Fitting a nanobody to a Dscam homolog

The site considered here posed a mixed chemical problem: small nonpolar side chains lay beside charged and polar ones, so a binder had to cover the former without leaving the latter unsatisfied. It spanned strands and loops of Down syndrome cell adhesion molecule-like protein 1 homolog, from Schizophora flies. All structures and binding effects described here were predicted by computation, and none was measured.

Target sequence: MPRELRCKAKNKAASSEYSAALIVNVPPKITPFDFGDTPTNVEDSVSVMCLIANGDLPIDIEWFFNDYGISSYSGINVVKGGKRNSVLSIDSVQARHAGKYSCRAKNHAAAVNYTTELIVNGTPTS

Starting nanobody: QVQLQESGGGLVQAGDSLRLSCAASGRTSSINSMGWFRQAPGKEREFVAGIDRSGSSTHYADFVKGRFTISRDNVKNTVYLQMNSLKPEDTAVYYCAASTLEYIPFRAGGYDYWGQGTQVTVSS

A model of the two together, with the target as the first chain:
């Protein structure tokens, strides 16, 4: 079925904010990602990409570690690769990096969240 | 089938705070995101705040400007709206809504279940 652009957008033209939200009614869609099925060893490097496969631009992409914003967390790097992706990297994984990593993608229509877990082996020599 | 019941509304002075609660009952395991909408007389229902299943992702309408906080307690199946620094413009019926979608819709059409609403009146 078509989007409801033809009726609701026109009916809400007097409210430009609502019209814009209807026009960007395609929510972001995050391509699933993970750190793999096996635990990561201390000192390993890992990288995951939050790719927004669909959704109307502009899209805001943010990362969270254990539900906290990640922008200043030590040892974790984030690079925006374009309008639809953001790459999270940890060059040298430590035990403190184990936990939940979430990507939030937001446009004018919706906010979408995808979460995966980084499991780190605790034994440095194994 | 899910039922939503709001509480906590009332008459307050400008600058006051109120905390709205919304208790979900029935087949609550199907609920993912929850949100609050409001409707003043003669106006369309508008999004106020939304929260995902985990409670870690939230979104607020621009007019909130940091004054409101949405939260949820998944043990009690309850969502809250803490409203601080209330203004007369916040006067409306506030509706709790729940969605089976795994994201936070900003439009009413994304929500499957609705409460009956609770009146909030802010006098100057």
């Amino acid at each position: 079925m078509p989007r409801e652009l033809r009726c609701k957008a026109k009916n809400k033209a007097a409210s430009s904010e609502y019209s814009a939200a209807l026009i960007v009614n395609v929510p972001p869609k995050i391509t699933p990602f993970d750190f793999g099925d096996t635990p990561t060893n201390v000192e390993d490097s890992v990288s995951v990409m939050c790719l927004i496969a669909n959704g109307d631009l502009p899209i805001d992409i943010e990362w969270f570690f254990n539900d906290y914003g990640i922008s200043s967390y030590s040892g974790i790097n984030v690079v925006k690769g374009g309008k639809r992706n953001s790459v999270l990297s940890i060059d040298s994984v430590q035990a403190r990096h184990a936990g939940k990593y979430s990507c939030r993608a937001k446009n004018h229509a919706a906010a979408v969240n995808y979460t995966t877990e980084l499991i780190v082996n605790g034994t440095p020599t194994s | 089938q899910v039922q939503l019941q709001e509480s906590g509304g009332g008459l307050v002075q400008a600058g006051d705070s109120l905390r709205l609660s919304c208790a979900a009952s029935g087949r609550t395991s199907s609920i993912n995101s929850m949100g609050w909408f409001r409707q003043a007389p003669g106006k369309e229902r508008e999004f106020v705040a939304g929260i995902d299943r985990s409670g870690s992702s939230t979104h607020y309408a621009d007019f909130v400007k940091g004054r409101f906080t949405i939260s949820r307690d998944n043990v009690k199946n309850t969502v809250y709206l803490q409203m601080n620094s209330l203004k007369p413009e916040d006067t409306a019926v506030y509706y709790c809504a729940a969605s089976t979608l795994e994201y936070i819709p900003f439009r009413a059409g994304g929500y499957d279940y609705w409460g009956q609403g609770t009146q909030v009146t802010v006098s100057s």

Residues are numbered sequentially along each chain, without an antibody numbering scheme. The nanobody met the target through its CDR2 and CDR3 loops. Every mutation was made in the nanobody, and each variant was built on and compared with the baseline, the best design up to that point.

The first variant was Phe106Leu, in CDR3. The phenylalanine lay against the target's Lys106 and the stretch from His108 to Ala111, with a main-chain hydrogen bond to Ala109. The mutation was predicted to be unfavorable for binding. No reliable bound arrangement emerged, but leucine may have been too small to cover the same surface.

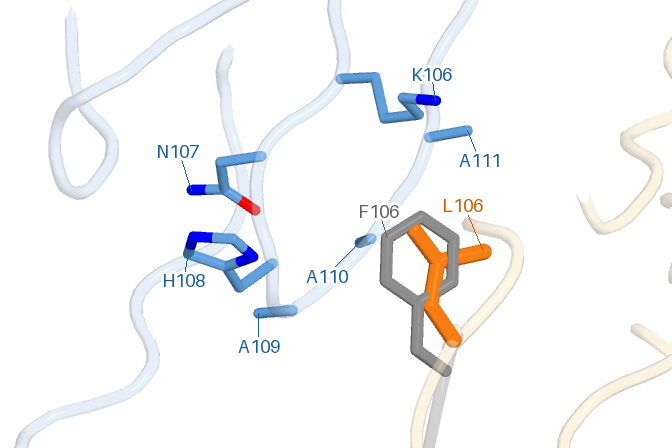
Phe106Leu beside target Lys106 through Ala111, with the old side chain gray, the new one orange and target residues blue. Throughout, dashed lines are the polar contacts of just the one model drawn; only those that persist from model to model count as bonds in the text.

Tyr103Phe, Ile104Pro, Phe106Tyr and Arg107Ser came together in CDR3. Tyr103 rested on the target's Pro27, Ala110 and Val112, Ile104 paired backbones with its Ala111, Phe106 covered the patch just described, and Arg107 grazed its Asn25. With these adopted, the target was expected to be held more weakly. The docking was uncertain. Proline lacks an amide hydrogen and could have disturbed the backbone pairing, though no single mutation could be blamed.

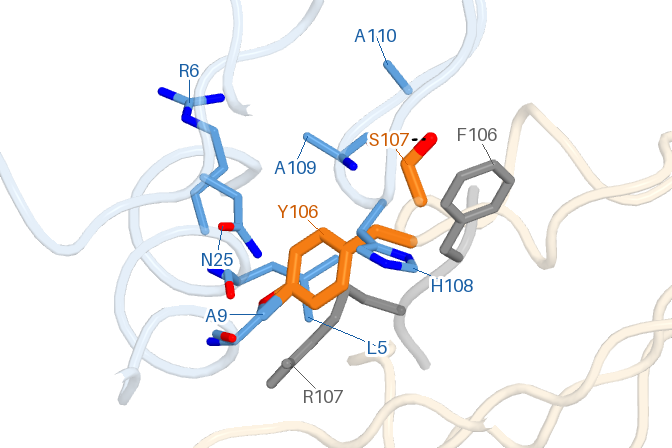
Phe106Tyr and Arg107Ser, with target Asn25, His108, Ala109 and Ala110.

Tyr103Leu replaced the ring that sat on the target's Pro27, Ala110 and Val112. Its predicted affinity trailed the baseline's. The complex could not be modelled with confidence. Aromatic rings stack well on proline, and a branched aliphatic chain may have been a poor substitute.

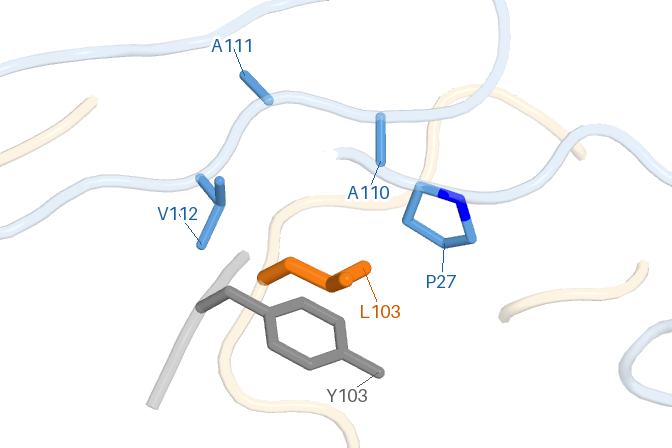
Tyr103Leu, with target Pro27, Ala110, Ala111 and Val112.

Asp52Ser altered a CDR2 residue that only brushed the target's Asn113. The prediction was that this probably left the nanobody binding less tightly. No dependable placement was found, and so light an original contact did not explain the loss.

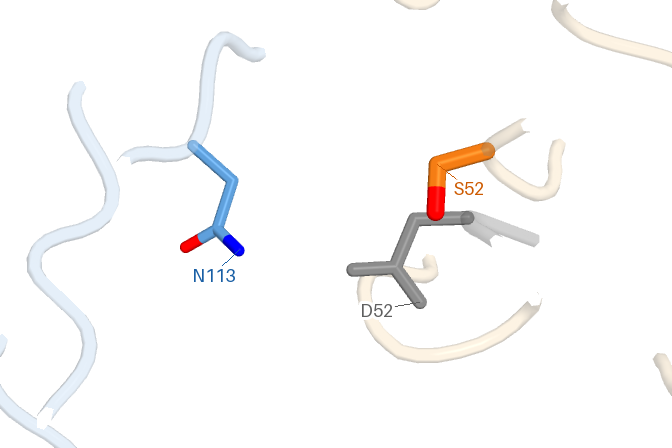
Asp52Ser, with target Asn113.

Tyr103Arg put a long cation in place of the ring lying on the target's Pro27, Ala110 and Val112. This variant's computed affinity seemed lower than the baseline's, and its position on the target was unresolved. As with leucine, the missing aromatic face was a plausible cause, and a charge would also suit that nonpolar patch poorly.

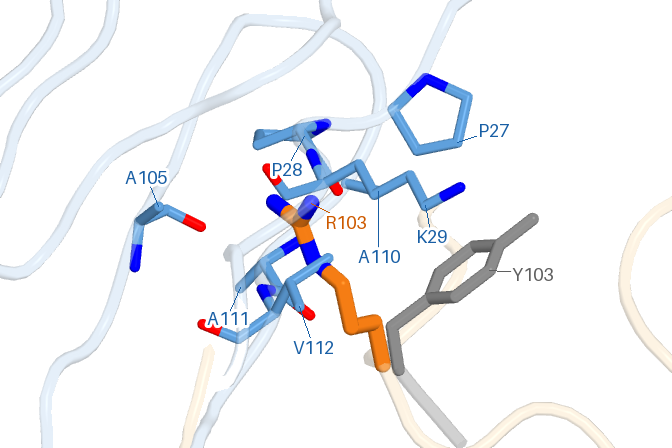
Tyr103Arg laid onto the earlier design's pose, with target Pro27, Lys29, Ala110 and Val112.

Arg107Ile changed the CDR3 residue that skimmed the target's Asn25. The modelled effect on binding was unfavorable. There was no trustworthy structure to inspect, and the arginine's marginal contact offered no explanation.

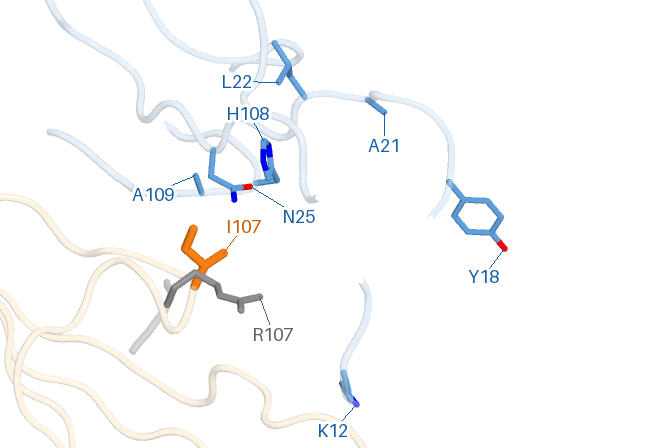
Arg107Ile, with target Asn25, His108 and Ala109.

Ser57Gly removed a CDR2 side chain that leaned on the target's Asn113. With it adopted, the target was predicted to be held more tightly, and the variant became the baseline. Gly57 only grazed the target's Arg104 and Asn113, and the nanobody's Phe106 lost its packing on target Lys106. The contacts did not account for the gain, though glycine may have let the loop settle into a shape that other residues resist.

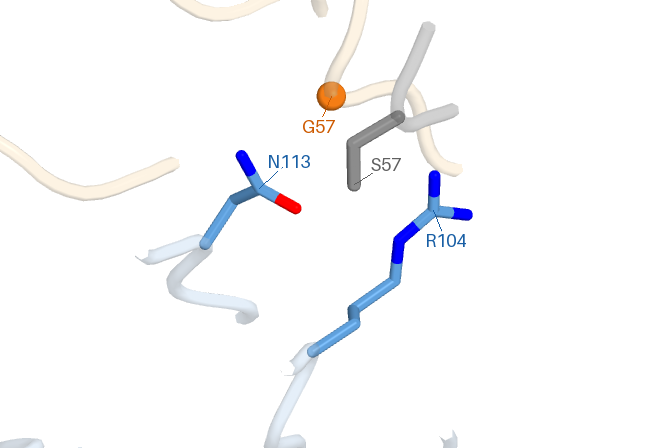
Ser57Gly, with target Arg104 and Asn113.

Glu102Ser shortened a CDR3 residue in faint contact with the target's Val112. The computed affinity fell short of the baseline's. The serine made no lasting contact, and the backbone of the nanobody's Ser56 lost a hydrogen bond to target Arg104. A change in the other loop suggested an indirect effect on how the nanobody was seated.

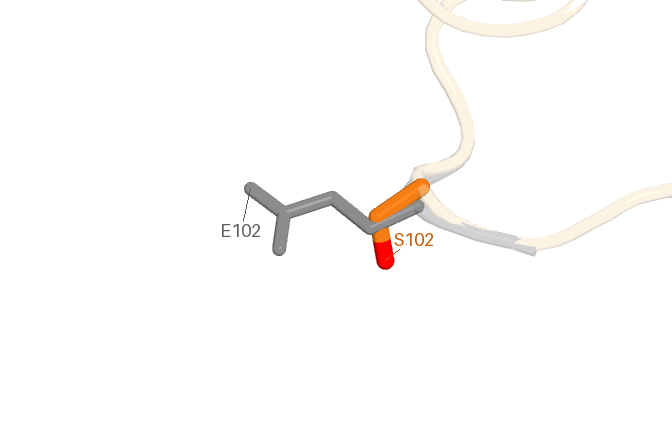
Glu102Ser, with no target residue near enough to be drawn.

His59Phe exchanged a CDR2 ring that lay against the target's Lys106 and Ala111. By prediction, the nanobody probably bound more tightly, and the mutation was carried forward. Phe59 packed on the target's Arg104, Ala111 and Val112, while the nanobody's Phe106 regained target Lys106. The larger, less polar ring presumably suited the alanine and valine, and an arginine is also a good neighbor for an aromatic face.

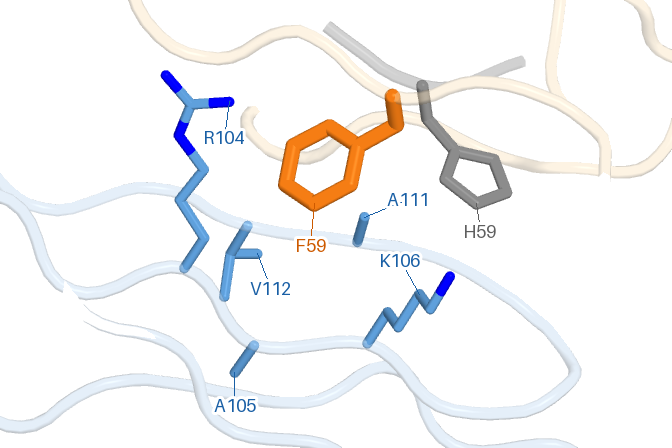
His59Phe, with target Arg104, Lys106, Ala111 and Val112.

The next variant combined Gly57Val, Thr58Asn, Glu102Asp and Tyr103Glu. In the baseline, Gly57 brushed the target's Arg104 and Asn113, Thr58 hydrogen-bonded to that arginine through backbone and side chain, Glu102 grazed target Val112, and Tyr103 covered target Pro27 and Ala110. The modelled affinity appeared far lower than the baseline's. Val57 packed more closely and positions 102 and 103 kept their partners, but Ser56 and Asn58 lacked the earlier hydrogen bonds to target Arg104, and Phe59 left target Val112. The lost bonds and a carboxylate on nonpolar surface were both likely costs, which could not be separated.

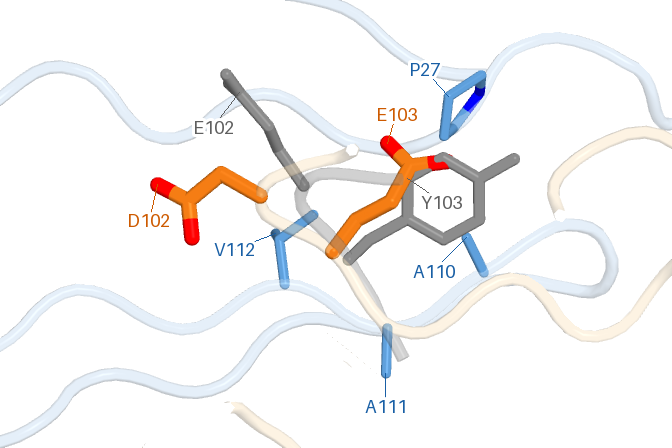
Tyr103Glu and Glu102Asp, with target Pro27, Ala110, Ala111 and Val112.

Pro105Gly changed a CDR3 residue lightly touching the target's Ala109 and Ala110. It was predicted to be strongly unfavorable, and no credible complex was obtained. Position 105 lay between the two residues that paired with the target's backbone, so glycine's flexibility may have loosened the segment that aligned them.

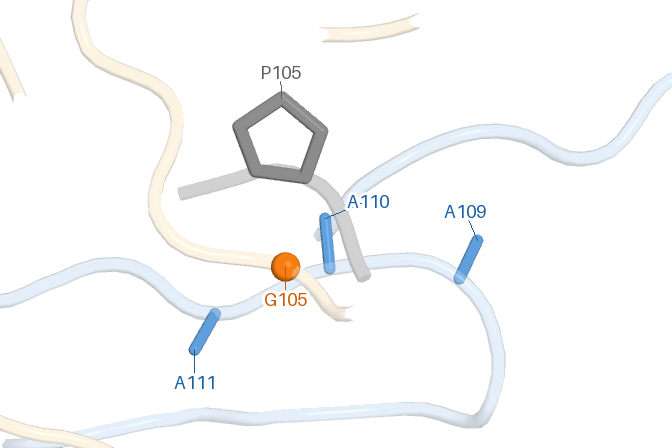
Pro105Gly laid onto the earlier design's pose, with target Ala109, Ala110 and Ala111.

Ser56Gly, Thr58Val, Phe59Tyr and Tyr103Ser were tested jointly. Ser56 and Thr58 had hydrogen-bonded to the target's Arg104, Phe59 had packed on its Arg104, Ala111 and Val112, and Tyr103 on its Pro27 and Ala110. Were the set adopted, the expected hold on the target would be weaker. Tyr59 gained packing and a hydrogen bond with target Lys106 but left Val112. Gly56 lost steady contact, and Val58 and Ser103 only skimmed the surface. One new hydrogen bond apparently could not repay the combined losses.

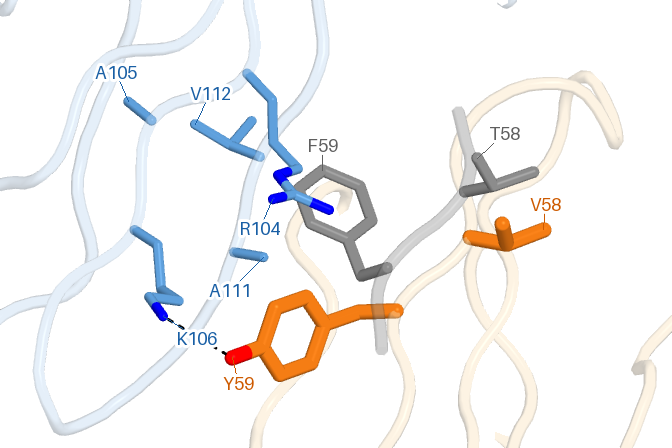
Phe59Tyr and Thr58Val, with target Arg104, Lys106, Ala111 and Val112.

Asp52Asn neutralized a side chain that, in this baseline, hydrogen-bonded to the target's Asn113. The predicted affinity trailed the baseline's by a wide margin. Asn52 merely brushed Asn113, the backbones of Ser56 and Thr58 lost their bonds to target Arg104, and Phe59 slipped off target Val112. Since asparagine has nearly the same shape, the carboxylate itself probably mattered, perhaps by organizing CDR2. That would fit the serine result too.

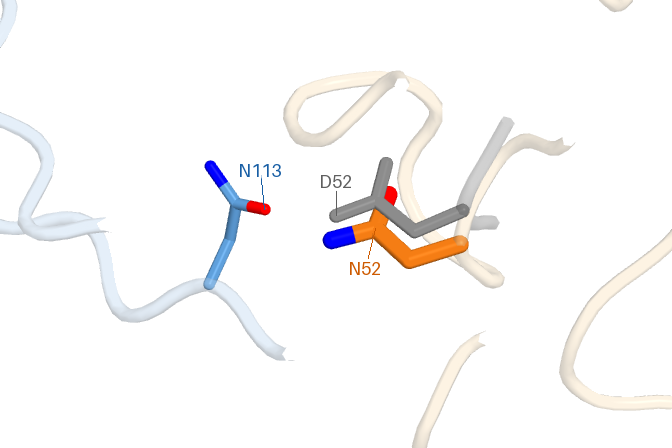
Asp52Asn, with target Asn113.

Phe106Trp enlarged the ring covering the target's Lys106 and His108 through Ala111. The nanobody was computed to bind, in all likelihood, much less tightly. Its docking was too uncertain to interpret. Taken with leucine, this suggested a close fit for a phenyl ring, with little tolerance for either a smaller or a bulkier group.

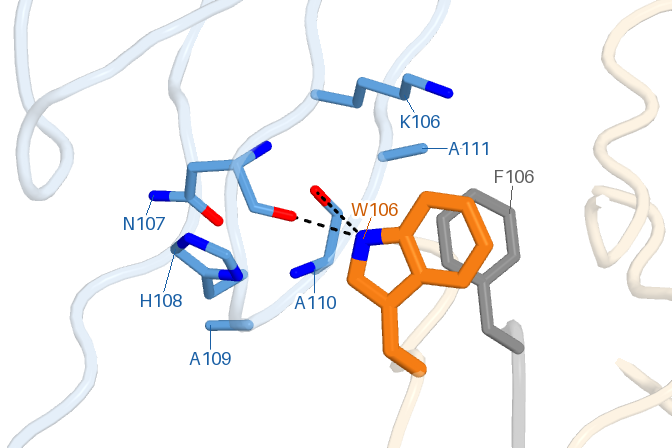
Phe106Trp, with target Lys106 through Ala111.

Another variant carried Ser54Asp, Gly57Ser, Phe59Gly and Tyr103Phe. Ser54 had grazed the target's Asn113, and Gly57 its Arg104 and Asn113. Phe59 had packed on target Arg104, Ala111 and Val112, and Tyr103 on target Pro27 and Ala110. Predicted affinity seemed far lower than the baseline's, with no convincing bound structure. Deleting the ring at 59 and undoing the glycine at 57 were reasonable suspects, although the four effects were entangled.

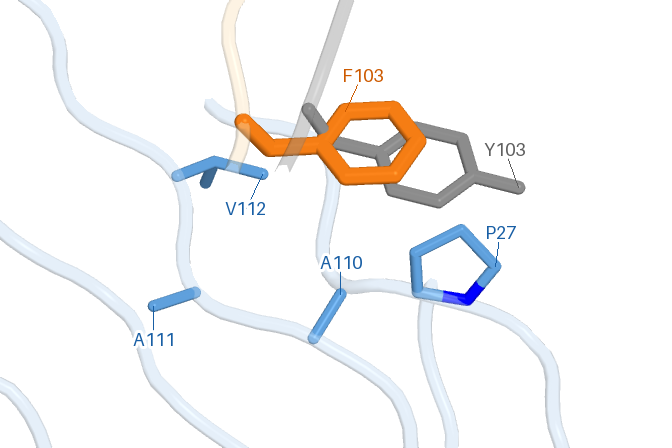
Tyr103Phe, with target Pro27, Ala110, Ala111 and Val112.

Thr58Arg, Leu101Lys, Ile104Val and Pro105Ala were introduced together. Thr58 had hydrogen-bonded to the target's Arg104, Leu101 had no steady partner, Ile104 paired backbones with target Ala111, and Pro105 brushed target Ala109 and Ala110. The combination was predicted to be favorable and became the baseline. Arg58 gave up the threonine's bonds and formed a salt bridge with target Asp67, despite lying near the like charge of Arg104. Lys101 stayed clear of the target, Val104 kept the backbone pairing, and Ala105, which is less flexible than glycine, kept its light contacts. The salt bridge may have helped, but no variant isolated it.

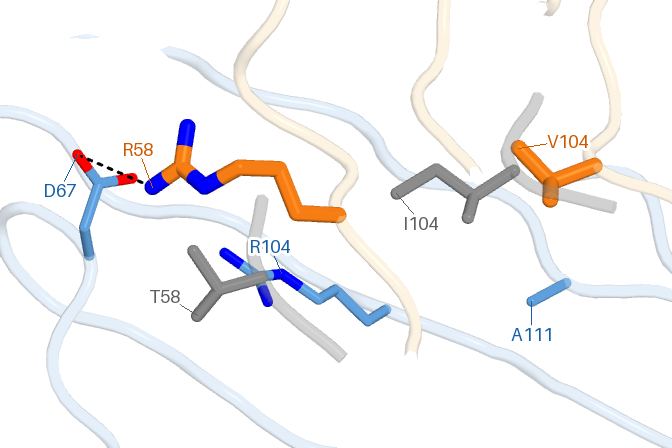
Ile104Val and Thr58Arg, with target Asp67, Arg104 and Ala111.

Asp52Tyr placed a large ring where the aspartate now only grazed the target's Asn113. With it adopted, the target was expected to be held much more weakly. Tyr52 packed on target Val112 and Asn113 and hydrogen-bonded to the latter's backbone, and Tyr103 also reached Val112. However, Arg58 moved away from target Asp67 and Arg104, and Ser56 lost its bond to that arginine. The new contacts apparently came at the expense of CDR2's arrangement, again pointing to a structural role for the aspartate.

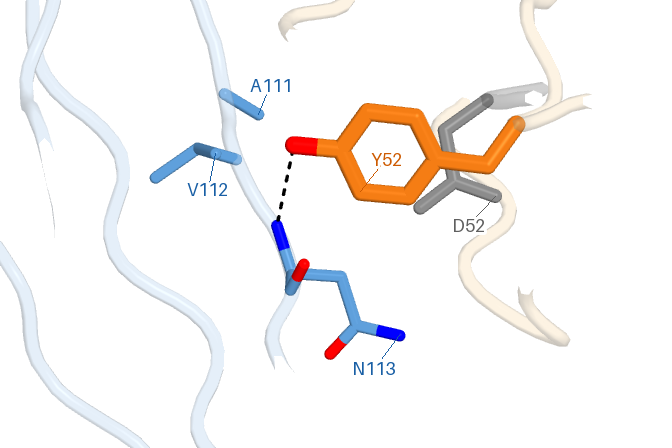
Asp52Tyr, with target Ala111, Val112 and Asn113.

The best design overall carried Ser57Gly, Thr58Arg, His59Phe, Leu101Lys, Ile104Val and Pro105Ala. It was predicted to bind far better than the starting nanobody, with moderate confidence in the modelled interface.

Final nanobody: QVQLQESGGGLVQAGDSLRLSCAASGRTSSINSMGWFRQAPGKEREFVAGIDRSGSGRFYADFVKGRFTISRDNVKNTVYLQMNSLKPEDTAVYYCAASTKEYVAFRAGGYDYWGQGTQVTVSS

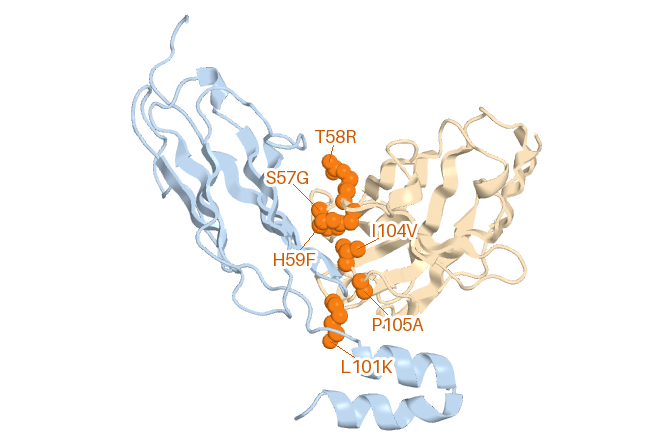
The whole final complex, with the target pale blue, the nanobody pale orange and side chains that differ from the start as orange spheres.

The predictions favored a binder whose CDR3 backbone paired with the target's Ala111 and Ala109, through positions 104 and 106, and which laid three aromatic rings on the surrounding surface. These were tyrosine at 103 over target Pro27 and Ala110, phenylalanine at 106 over target Lys106 and His108 through Ala111, and phenylalanine at 59 over target Arg104, Ala111 and Val112. In CDR2 they also favored aspartate at 52, glycine at 57 and a backbone hydrogen bond from Ser56 to target Arg104. Arginine at 58, reaching target Asp67, was supported only as part of a combination.

The predictions argued against resizing the ring at 106, removing the ring at 103, putting glycine at 105 or replacing Asp52. They also favored keeping the nanobody's Glu102 and Arg107, although both scarcely touched the target.